Reshaping a nanobody against Blastocystis LSm5

The surface that this nanobody covered on its target, the U6 snRNA-associated Sm-like protein LSm5 from Blastocystis, was made mostly of beta strands, with a little loop at the margins. It offered hydrophobic side chains to rest against, polar and charged ones beside them, and backbone groups available for hydrogen bonding.

Target sequence: MSNTVVPLELIDKSIGARISIITKGDTEFSGILRGFDEYLTMVLEDVTELKYTSEGVTRSKRSSILLNGKNICMLIPGGIEDHEEKN

Starting nanobody: QVQLQESGGGLVQPGGSLRLSCAASGSTSGVIFMGWYRQDPGKGRELVALINSSGSTNYAGSVKGRFTISRDNAKNTVYLEMSSLKPEDTAVYYCNATKVSSGGRIQHFWGQGTQVTVSS

Predicted structure:
Amino acid sequence: MSNTVVPLELIDKSIGARISIITKGDTEFSGILRGFDEYLTMVLEDVTELKYTSEGVTRSKRSSILLNGKNICMLIPGGIEDHEEKN
Amino acid sequence: QVQLQESGGGLVQPGGSLRLSCAASGSTSGVIFMGWYRQDPGKGRELVALINSSGSTNYAGSVKGRFTISRDNAKNTVYLEMSSLKPEDTAVYYCNATKVSSGGRIQHFWGQGTQVTVSS
Repeated sequence: MSNTVVPLELIDKSIGARISIITKGDTEFSGILRGFDEYLTMVLEDVTELKYTSEGVTRSKRSSILLNGKNICMLIPGGIEDHEEKN
Repeated sequence: QVQLQESGGGLVQPGGSLRLSCAASGSTSGVIFMGWYRQDPGKGRELVALINSSGSTNYAGSVKGRFTISRDNAKNTVYLEMSSLKPEDTAVYYCNATKVSSGGRIQHFWGQGTQVTVSS
């Protein structure tokens, strides 16, 4: 079970703030929400992408991304900054 | 508010190459992505390639390694270099500009489309 309906007002309040988005492909994105549309297409900037695999977590950075709303499972206000791993 | 003019489509044999161009004009401030979508008759548009203002690119899996998107920021023009073309690449190709308004809403602007046909 993965599809979540998120009220537009909650998303509006996140414009300009860091959010985390979990997608259907075992991928999580943390970034600054710059905008969205009525289909939950979203533009994030200053993005950290986490891809979860059987061997661990792959981490990468992107300057900006466009996410298809059909792939979004969860939207979490706040970032993943406390998920830093230096070891 | 954003006008997009595509060019470069046509008929090509399998294995051939084409270069699509899309010039943007009008109110282009706030455009954060430009890219290409394609559509078969009676089907929805699928993303082919995106490029952001810093030059970062993203491709559909079916075209990765064969298509290259690039941008000339001075001309507000994006290009799609298509190589190793296959019959399944036949479609109308649409240029897209994605703009974020001051209210944080995404707006999509579309060109009229250019036909690419890959056939022997």

Nothing here was measured, as every structure and every effect on binding came from a structure prediction model. Residues are numbered sequentially along each chain, rather than by an antibody scheme.

At the start, all three of the nanobody's binding loops reached the target. In CDR1, I32 and F33 lay against target V43, with F33 also covering S64, I65 and L66. CDR2 hydrogen bonded to target S63 and S64, while CDR3 paired its backbone with that of target F36. Each step applied one or more swaps to the working design, the best so far, and was judged against it.

The first step was L50T in CDR2, and computed binding went up. The leucine had only grazed target L66, and the smaller, more polar threonine made no consistent contact with the target, so the contacts did not explain the gain. L50T entered the working design.

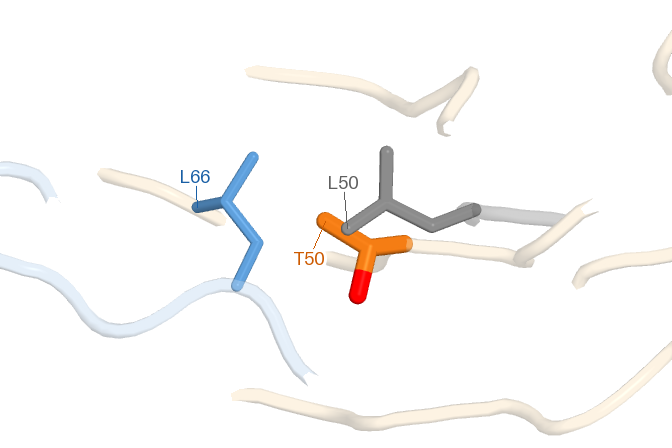
L50T near target L66, with the old side chain in gray, the new one in orange and target residues in blue. Each close-up shows one of several predicted models, with close polar atoms joined by dashes; the description keeps to bonds found in a majority of the models.

Next came F33L in CDR1, which sent computed binding down sharply. The phenylalanine had spanned target V43, S64, I65 and L66, and with leucine there the nanobody could not be placed reliably. Both side chains are hydrophobic, which suggested that the breadth or flatness of the ring mattered on this patch. F33 stayed.

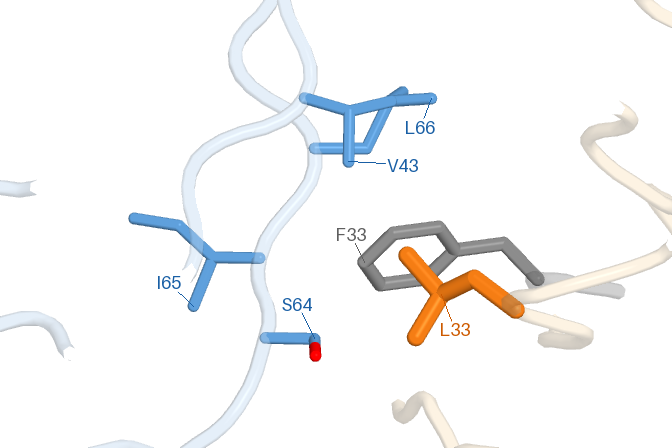
F33L beside target V43, S64, I65 and L66.

With I32D, one position earlier in CDR1, computed binding rose. Isoleucine had rested on target V43, whereas the negative aspartate formed a salt bridge with the positive target R34. CDR3 changed too: V100 gained a backbone hydrogen bond to R34, while I106 lost its backbone bond to target F36 and its contact with M42. The benefit could have come from the charge pair, from removing isoleucine or from this wider adjustment. The swap was kept.

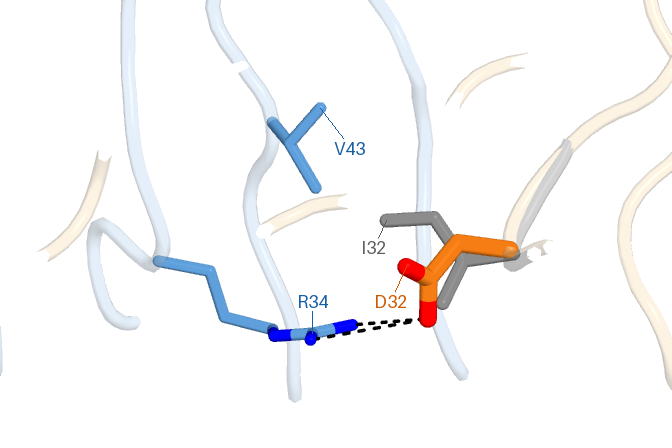
I32D with target R34 and V43.

The combination D32Y/T50L/N52D/I106V lowered computed binding. Y32 traded the salt bridge for packing against target R34, V43 and E45, and the restored L50 leaned on target L66. D52 still hydrogen bonded to target S63 and S64 but lost the bond to the S64 backbone. V106 gave up target T41 and V43 for D37 and a backbone bond to F36.

Elsewhere, the nanobody's T57, N58 and T98 lost their contacts with target R62, I65 and L66, respectively. Undoing L50T may have contributed to the decline, but no swap could be singled out, and the set was discarded.

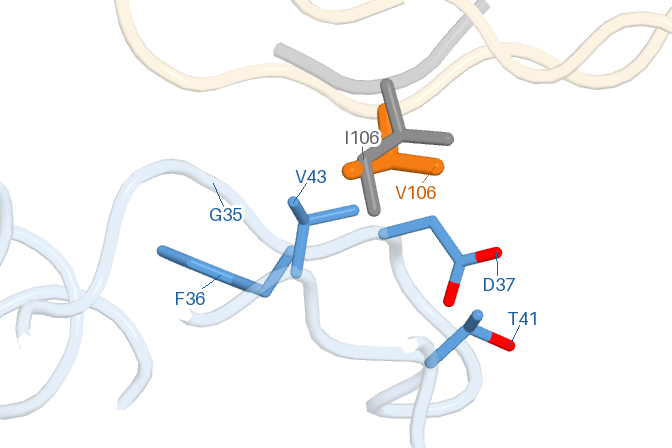
I106V among target G35, F36, D37, T41 and V43.

The following step, N58Q/T98V/G103T/I106V, raised computed binding. In CDR2, the longer Q58 kept asparagine's contact with target I65 and added a hydrogen bond to the L66 backbone. In CDR3, V98 sat against target L66 as threonine had, with a methyl in place of a hydroxyl, a reasonable match for a leucine. T103, like the glycine before it, only brushed target I15.

V106 again left target T41 and V43, lying along G35, F36 and D37 and recovering the backbone bond to F36. The nanobody's S56 also gained a hydrogen bond to target R62. I106V had now appeared in both a loss and a gain, so the credit belonged to the group, and all four swaps were carried forward.

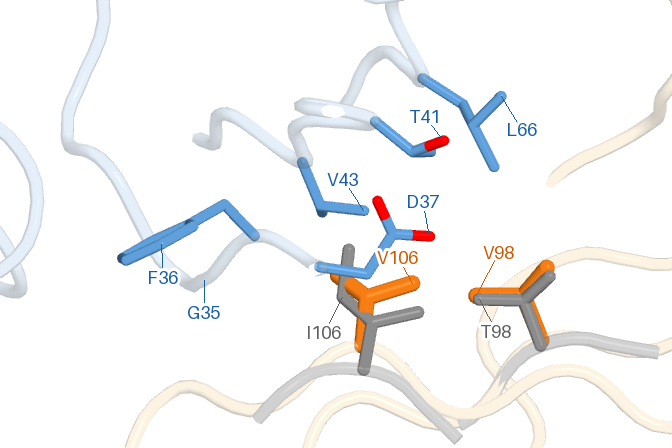
I106V and T98V with target G35, F36, D37, T41, V43 and L66.

V98I left computed binding about where it was. Isoleucine met target L66 just as valine had, so this CDR3 position seemed to have room for an extra carbon without profiting from it. The working design retained V98.

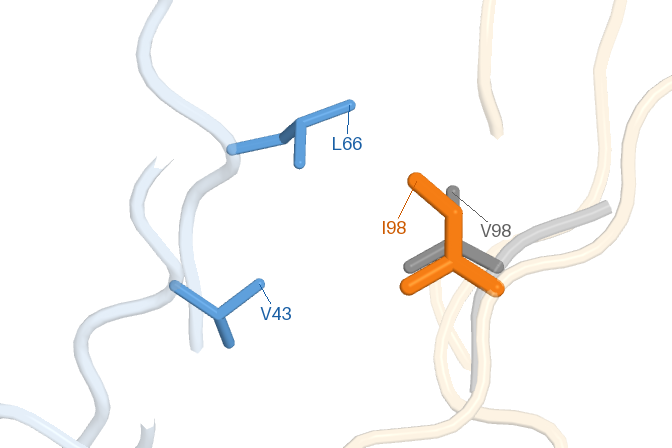
V98I near target V43 and L66.

After D32L, computed binding was essentially unchanged. The salt bridge to target R34 disappeared, and leucine only skimmed R34 and V43. A salt bridge can look indispensable in a structure, yet this one apparently was not, and the earlier gain from I32D may have owed something to the removal of isoleucine. D32 remained.

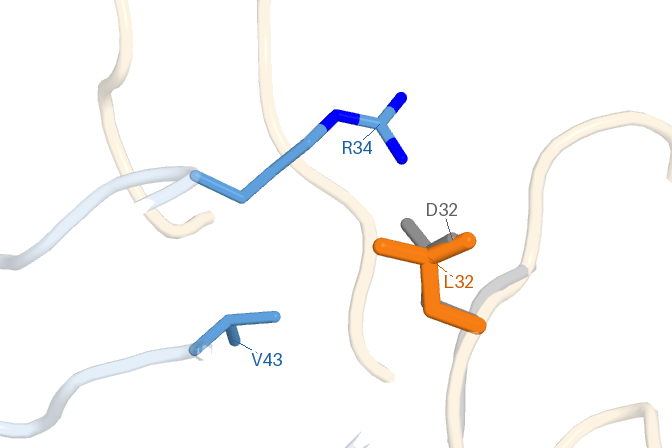
D32L beside target R34 and V43.

When D32N/V98I/V100L/G104I was tried, computed binding fell steeply. N32 lost the salt bridge and found no lasting partner, while I98 still touched target L66. L100 kept valine's packing on target R34 and V43 but not its backbone bond to R34, and I104 lost the backbone pairing that glycine had made with target F36. Since V98I and the loss of the salt bridge had each been tolerated alone, disturbed backbone bonding in CDR3 was a plausible cause, though unproven. None of these swaps was kept.

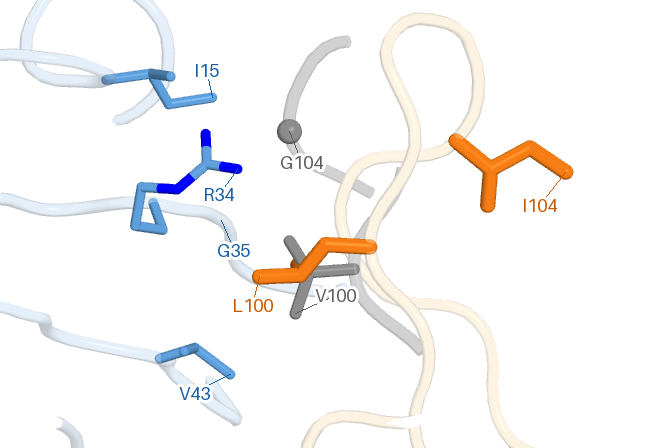
V100L and G104I with target I15, R34, G35 and V43.

F33K/Q58F/V98M/H108N brought a large drop in computed binding. In the working design, F33, Q58 and V98 gathered around target I65 and L66, and H108 in CDR3 hydrogen bonded to target D37. The variant had no trustworthy placement from which to read new contacts. A charged lysine on the hydrophobic patch was an obvious suspect, although the other swaps could have shared the blame. The working design stood.

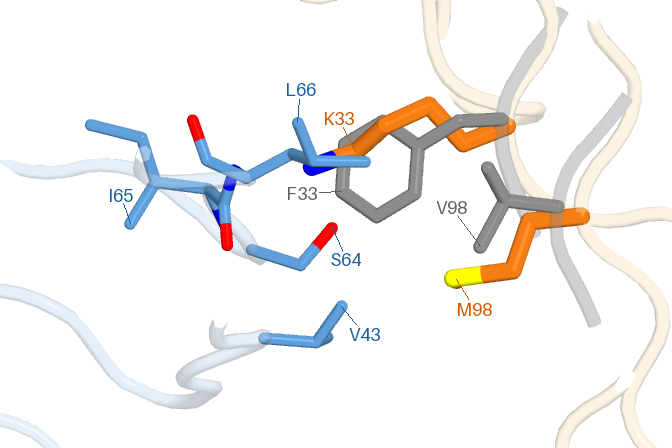
F33K and V98M, laid onto the earlier design's pose, near target V43, S64, I65 and L66.

With F33N/S54M/V100L/T103V, computed binding also went far down, and the model settled on no convincing complex. The swaps removed the ring at position 33 and the serine that bonded to target S63, enlarged the side chain facing target R34 and V43, and altered the one near I15. A small, polar asparagine seemed a poor substitute for phenylalanine, but its effect was not isolated. The set was dropped.

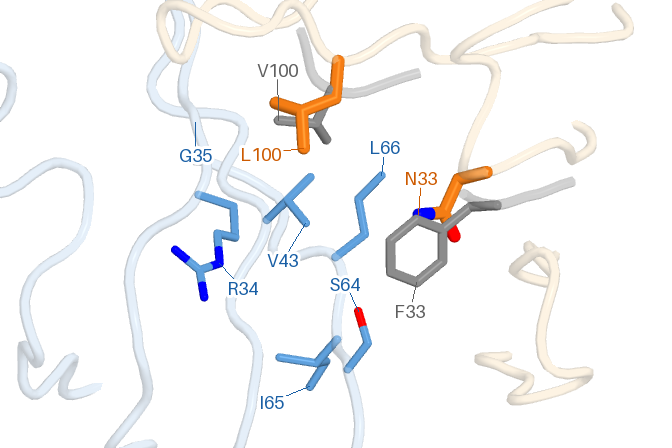
F33N and V100L with target R34, G35, V43, S64, I65 and L66.

F33L was then repeated on the current working design, and computed binding again fell heavily. This time the contacts could be read: leucine held on to target V43 but no longer reached S64, I65 or L66. The nanobody also lost the bond from N52 to the target's S64 backbone, the bond from S56 to R62, and the packing of V98 on L66. The ring therefore appeared to help seat the neighboring loops, and it was retained.

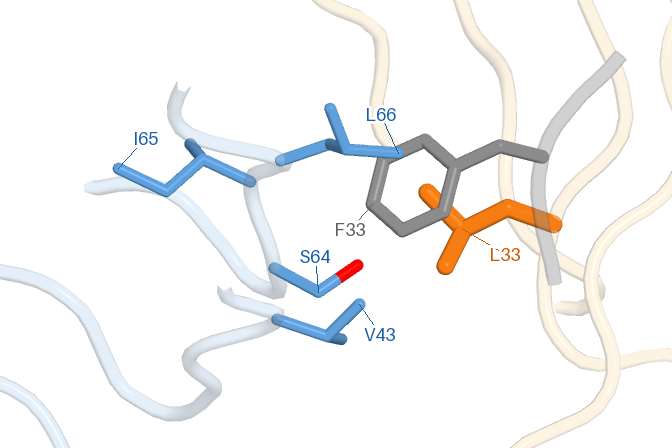
F33L against target V43, S64, I65 and L66.

The step D32E/V98R/G104T/V106I drove computed binding down sharply. The old residues had engaged target R34, L66 and the strand from G35 to D37, but the variant's position was too uncertain to say what replaced those contacts. Putting a long, charged arginine where valine had met L66 may have been costly, as may altering two residues that paired with the F36 backbone. Nothing was carried forward.

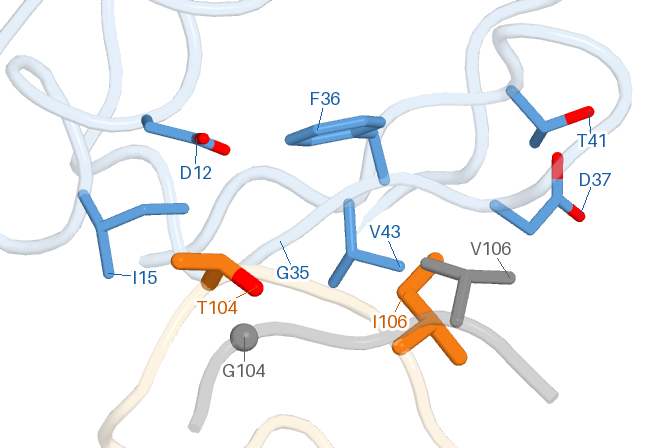
V106I and G104T among target D12, I15, G35, F36, D37, T41 and V43.

On its own, G104H made little difference to computed binding. Histidine preserved the backbone pairing with target F36, rested on I15 and hydrogen bonded to the R34 backbone. Nearby, the nanobody's R105 gained contact with target F36, while V106 lost contact with G35. Position 104 thus seemed not to require glycine, and the added contacts brought no net benefit. G104 stayed.

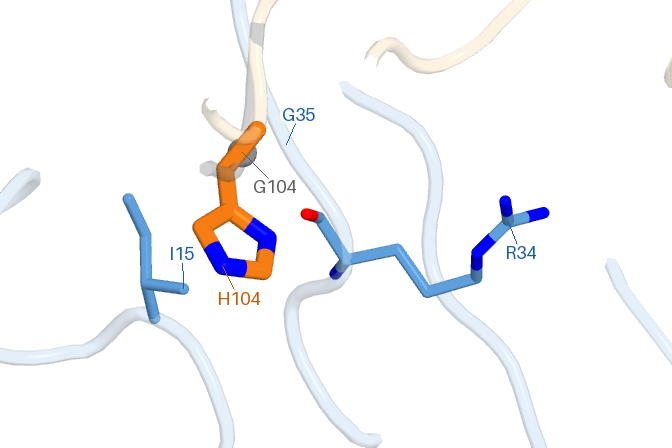
G104H near target I15, R34 and G35.

F33G cut computed binding severely. With no side chain, position 33 went from covering target V43, S64, I65 and L66 to scarcely meeting L66. CDR2 loosened as well, with N52 losing its hydrogen bond to target S63, and S56 and T57 losing theirs to R62. This again suggested that the ring supported contacts beyond its own, and the swap was rejected.

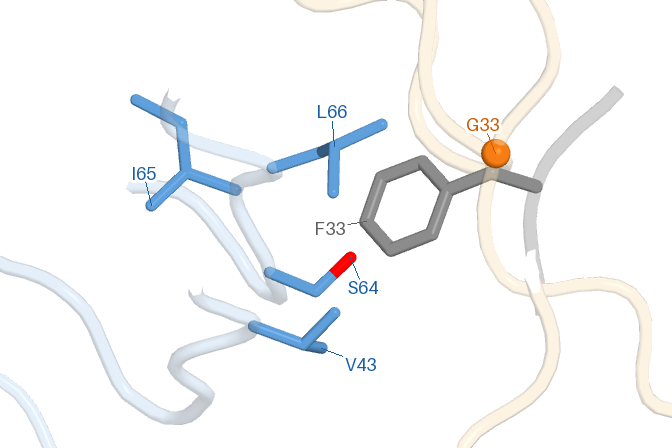
F33G with target V43, S64, I65 and L66.

Under D32N/N52I/S56T/V100N, computed binding went down a long way, and no dependable arrangement of the two proteins emerged. N52 and S56 had hydrogen bonded along target R62 to S64, while D32 and V100 had held R34. Isoleucine cannot make asparagine's side-chain hydrogen bonds, and a polar N100 would be less suited than valine to target V43. Either might have mattered, but the step could not separate the swaps, and all were set aside.

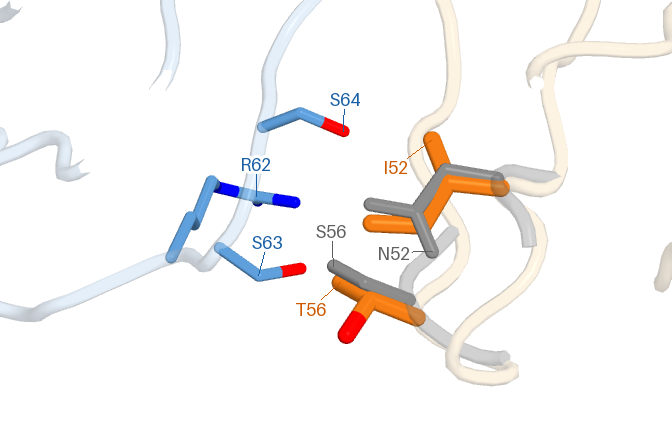
N52I and S56T, laid onto the earlier design's pose, beside target R62, S63 and S64.

T57L in CDR2 left computed binding roughly level. Threonine and leucine both hydrogen bonded to target R62 through their backbone, which probably explained why the side chain mattered so little. The working design kept T57.

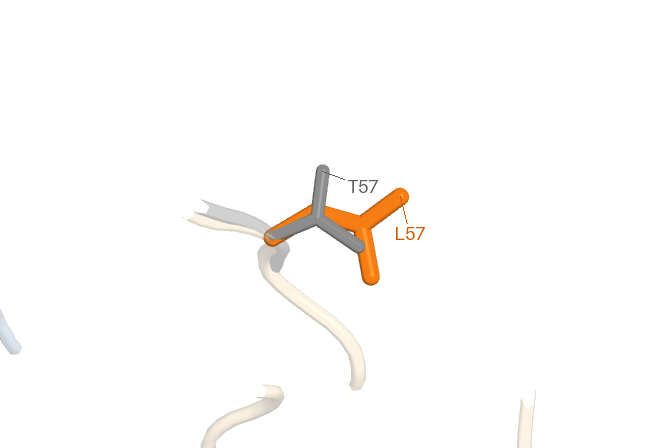
T57L, with no target residue close enough to be drawn.

With D32W/Q58V/R105Y/V106L, computed binding dropped substantially. W32 exchanged the salt bridge for packing across target R34, V43, E45 and S64. V58 stayed on target I65 but lost the bond to the L66 backbone. Where R105 had only grazed target F36, tyrosine lay against D37 and hydrogen bonded to E38. L106 kept valine's contacts and added target T41 and V43. The lost bond at position 58 may have played a part, but these mostly expanded contacts did not explain so large a fall. The set was not adopted.

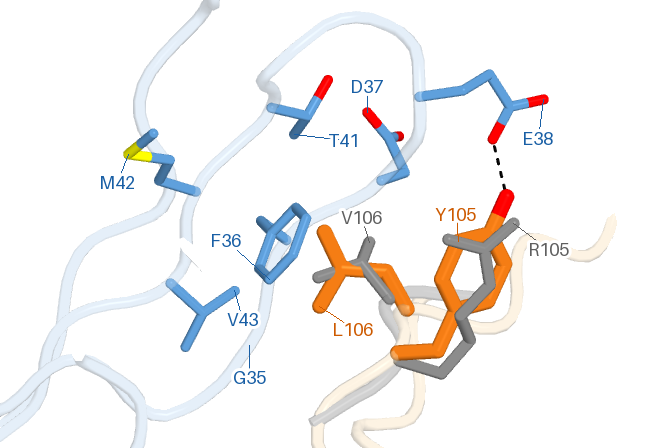
V106L and R105Y with target G35, F36, D37, E38, T41, M42 and V43.

The best design overall was therefore the one reached at the fifth step, carrying I32D/L50T/N58Q/T98V/G103T/I106V. Its computed binding was far above that of the starting nanobody, although its interface was predicted with only moderate confidence.

Final nanobody: QVQLQESGGGLVQPGGSLRLSCAASGSTSGVDFMGWYRQDPGKGRELVATINSSGSTQYAGSVKGRFTISRDNAKNTVYLEMSSLKPEDTAVYYCNAVKVSSTGRVQHFWGQGTQVTVSS

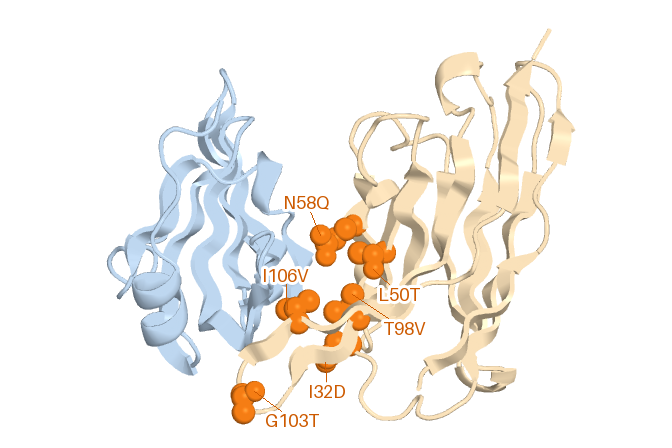
The whole final complex, with the target in pale blue, the nanobody in pale orange and the side chains that differ from the start as orange spheres.

Above all, the predictions favored a binder with phenylalanine at position 33, spread across target V43, S64, I65 and L66. Beside it they favored a modest hydrophobic residue at 98, valine or isoleucine, against L66. The preferred CDR2 was polar, with threonine rather than leucine at 50 and with N52, S54, S56 and Q58 hydrogen bonding along target R62 to L66, though those four were only ever changed in groups. In CDR3, the favored design used the backbones of V100, G104 and V106 to bond with target R34 and F36, with the valines adding packing and H108 reaching D37.

There was some freedom elsewhere: aspartate was favored over isoleucine at 32, but leucine served about as well as aspartate, and leucine at 57 and histidine at 104 were tolerated with their backbone bonds intact. The clearest thing to avoid was a smaller side chain at 33. With less certainty, the predictions also disfavored combinations that put charge at 33 or 98, stripped hydrogen bonding groups from CDR2 or broke the backbone pairing of CDR3. Bulkier side chains that simply touched more of the target did not raise computed binding.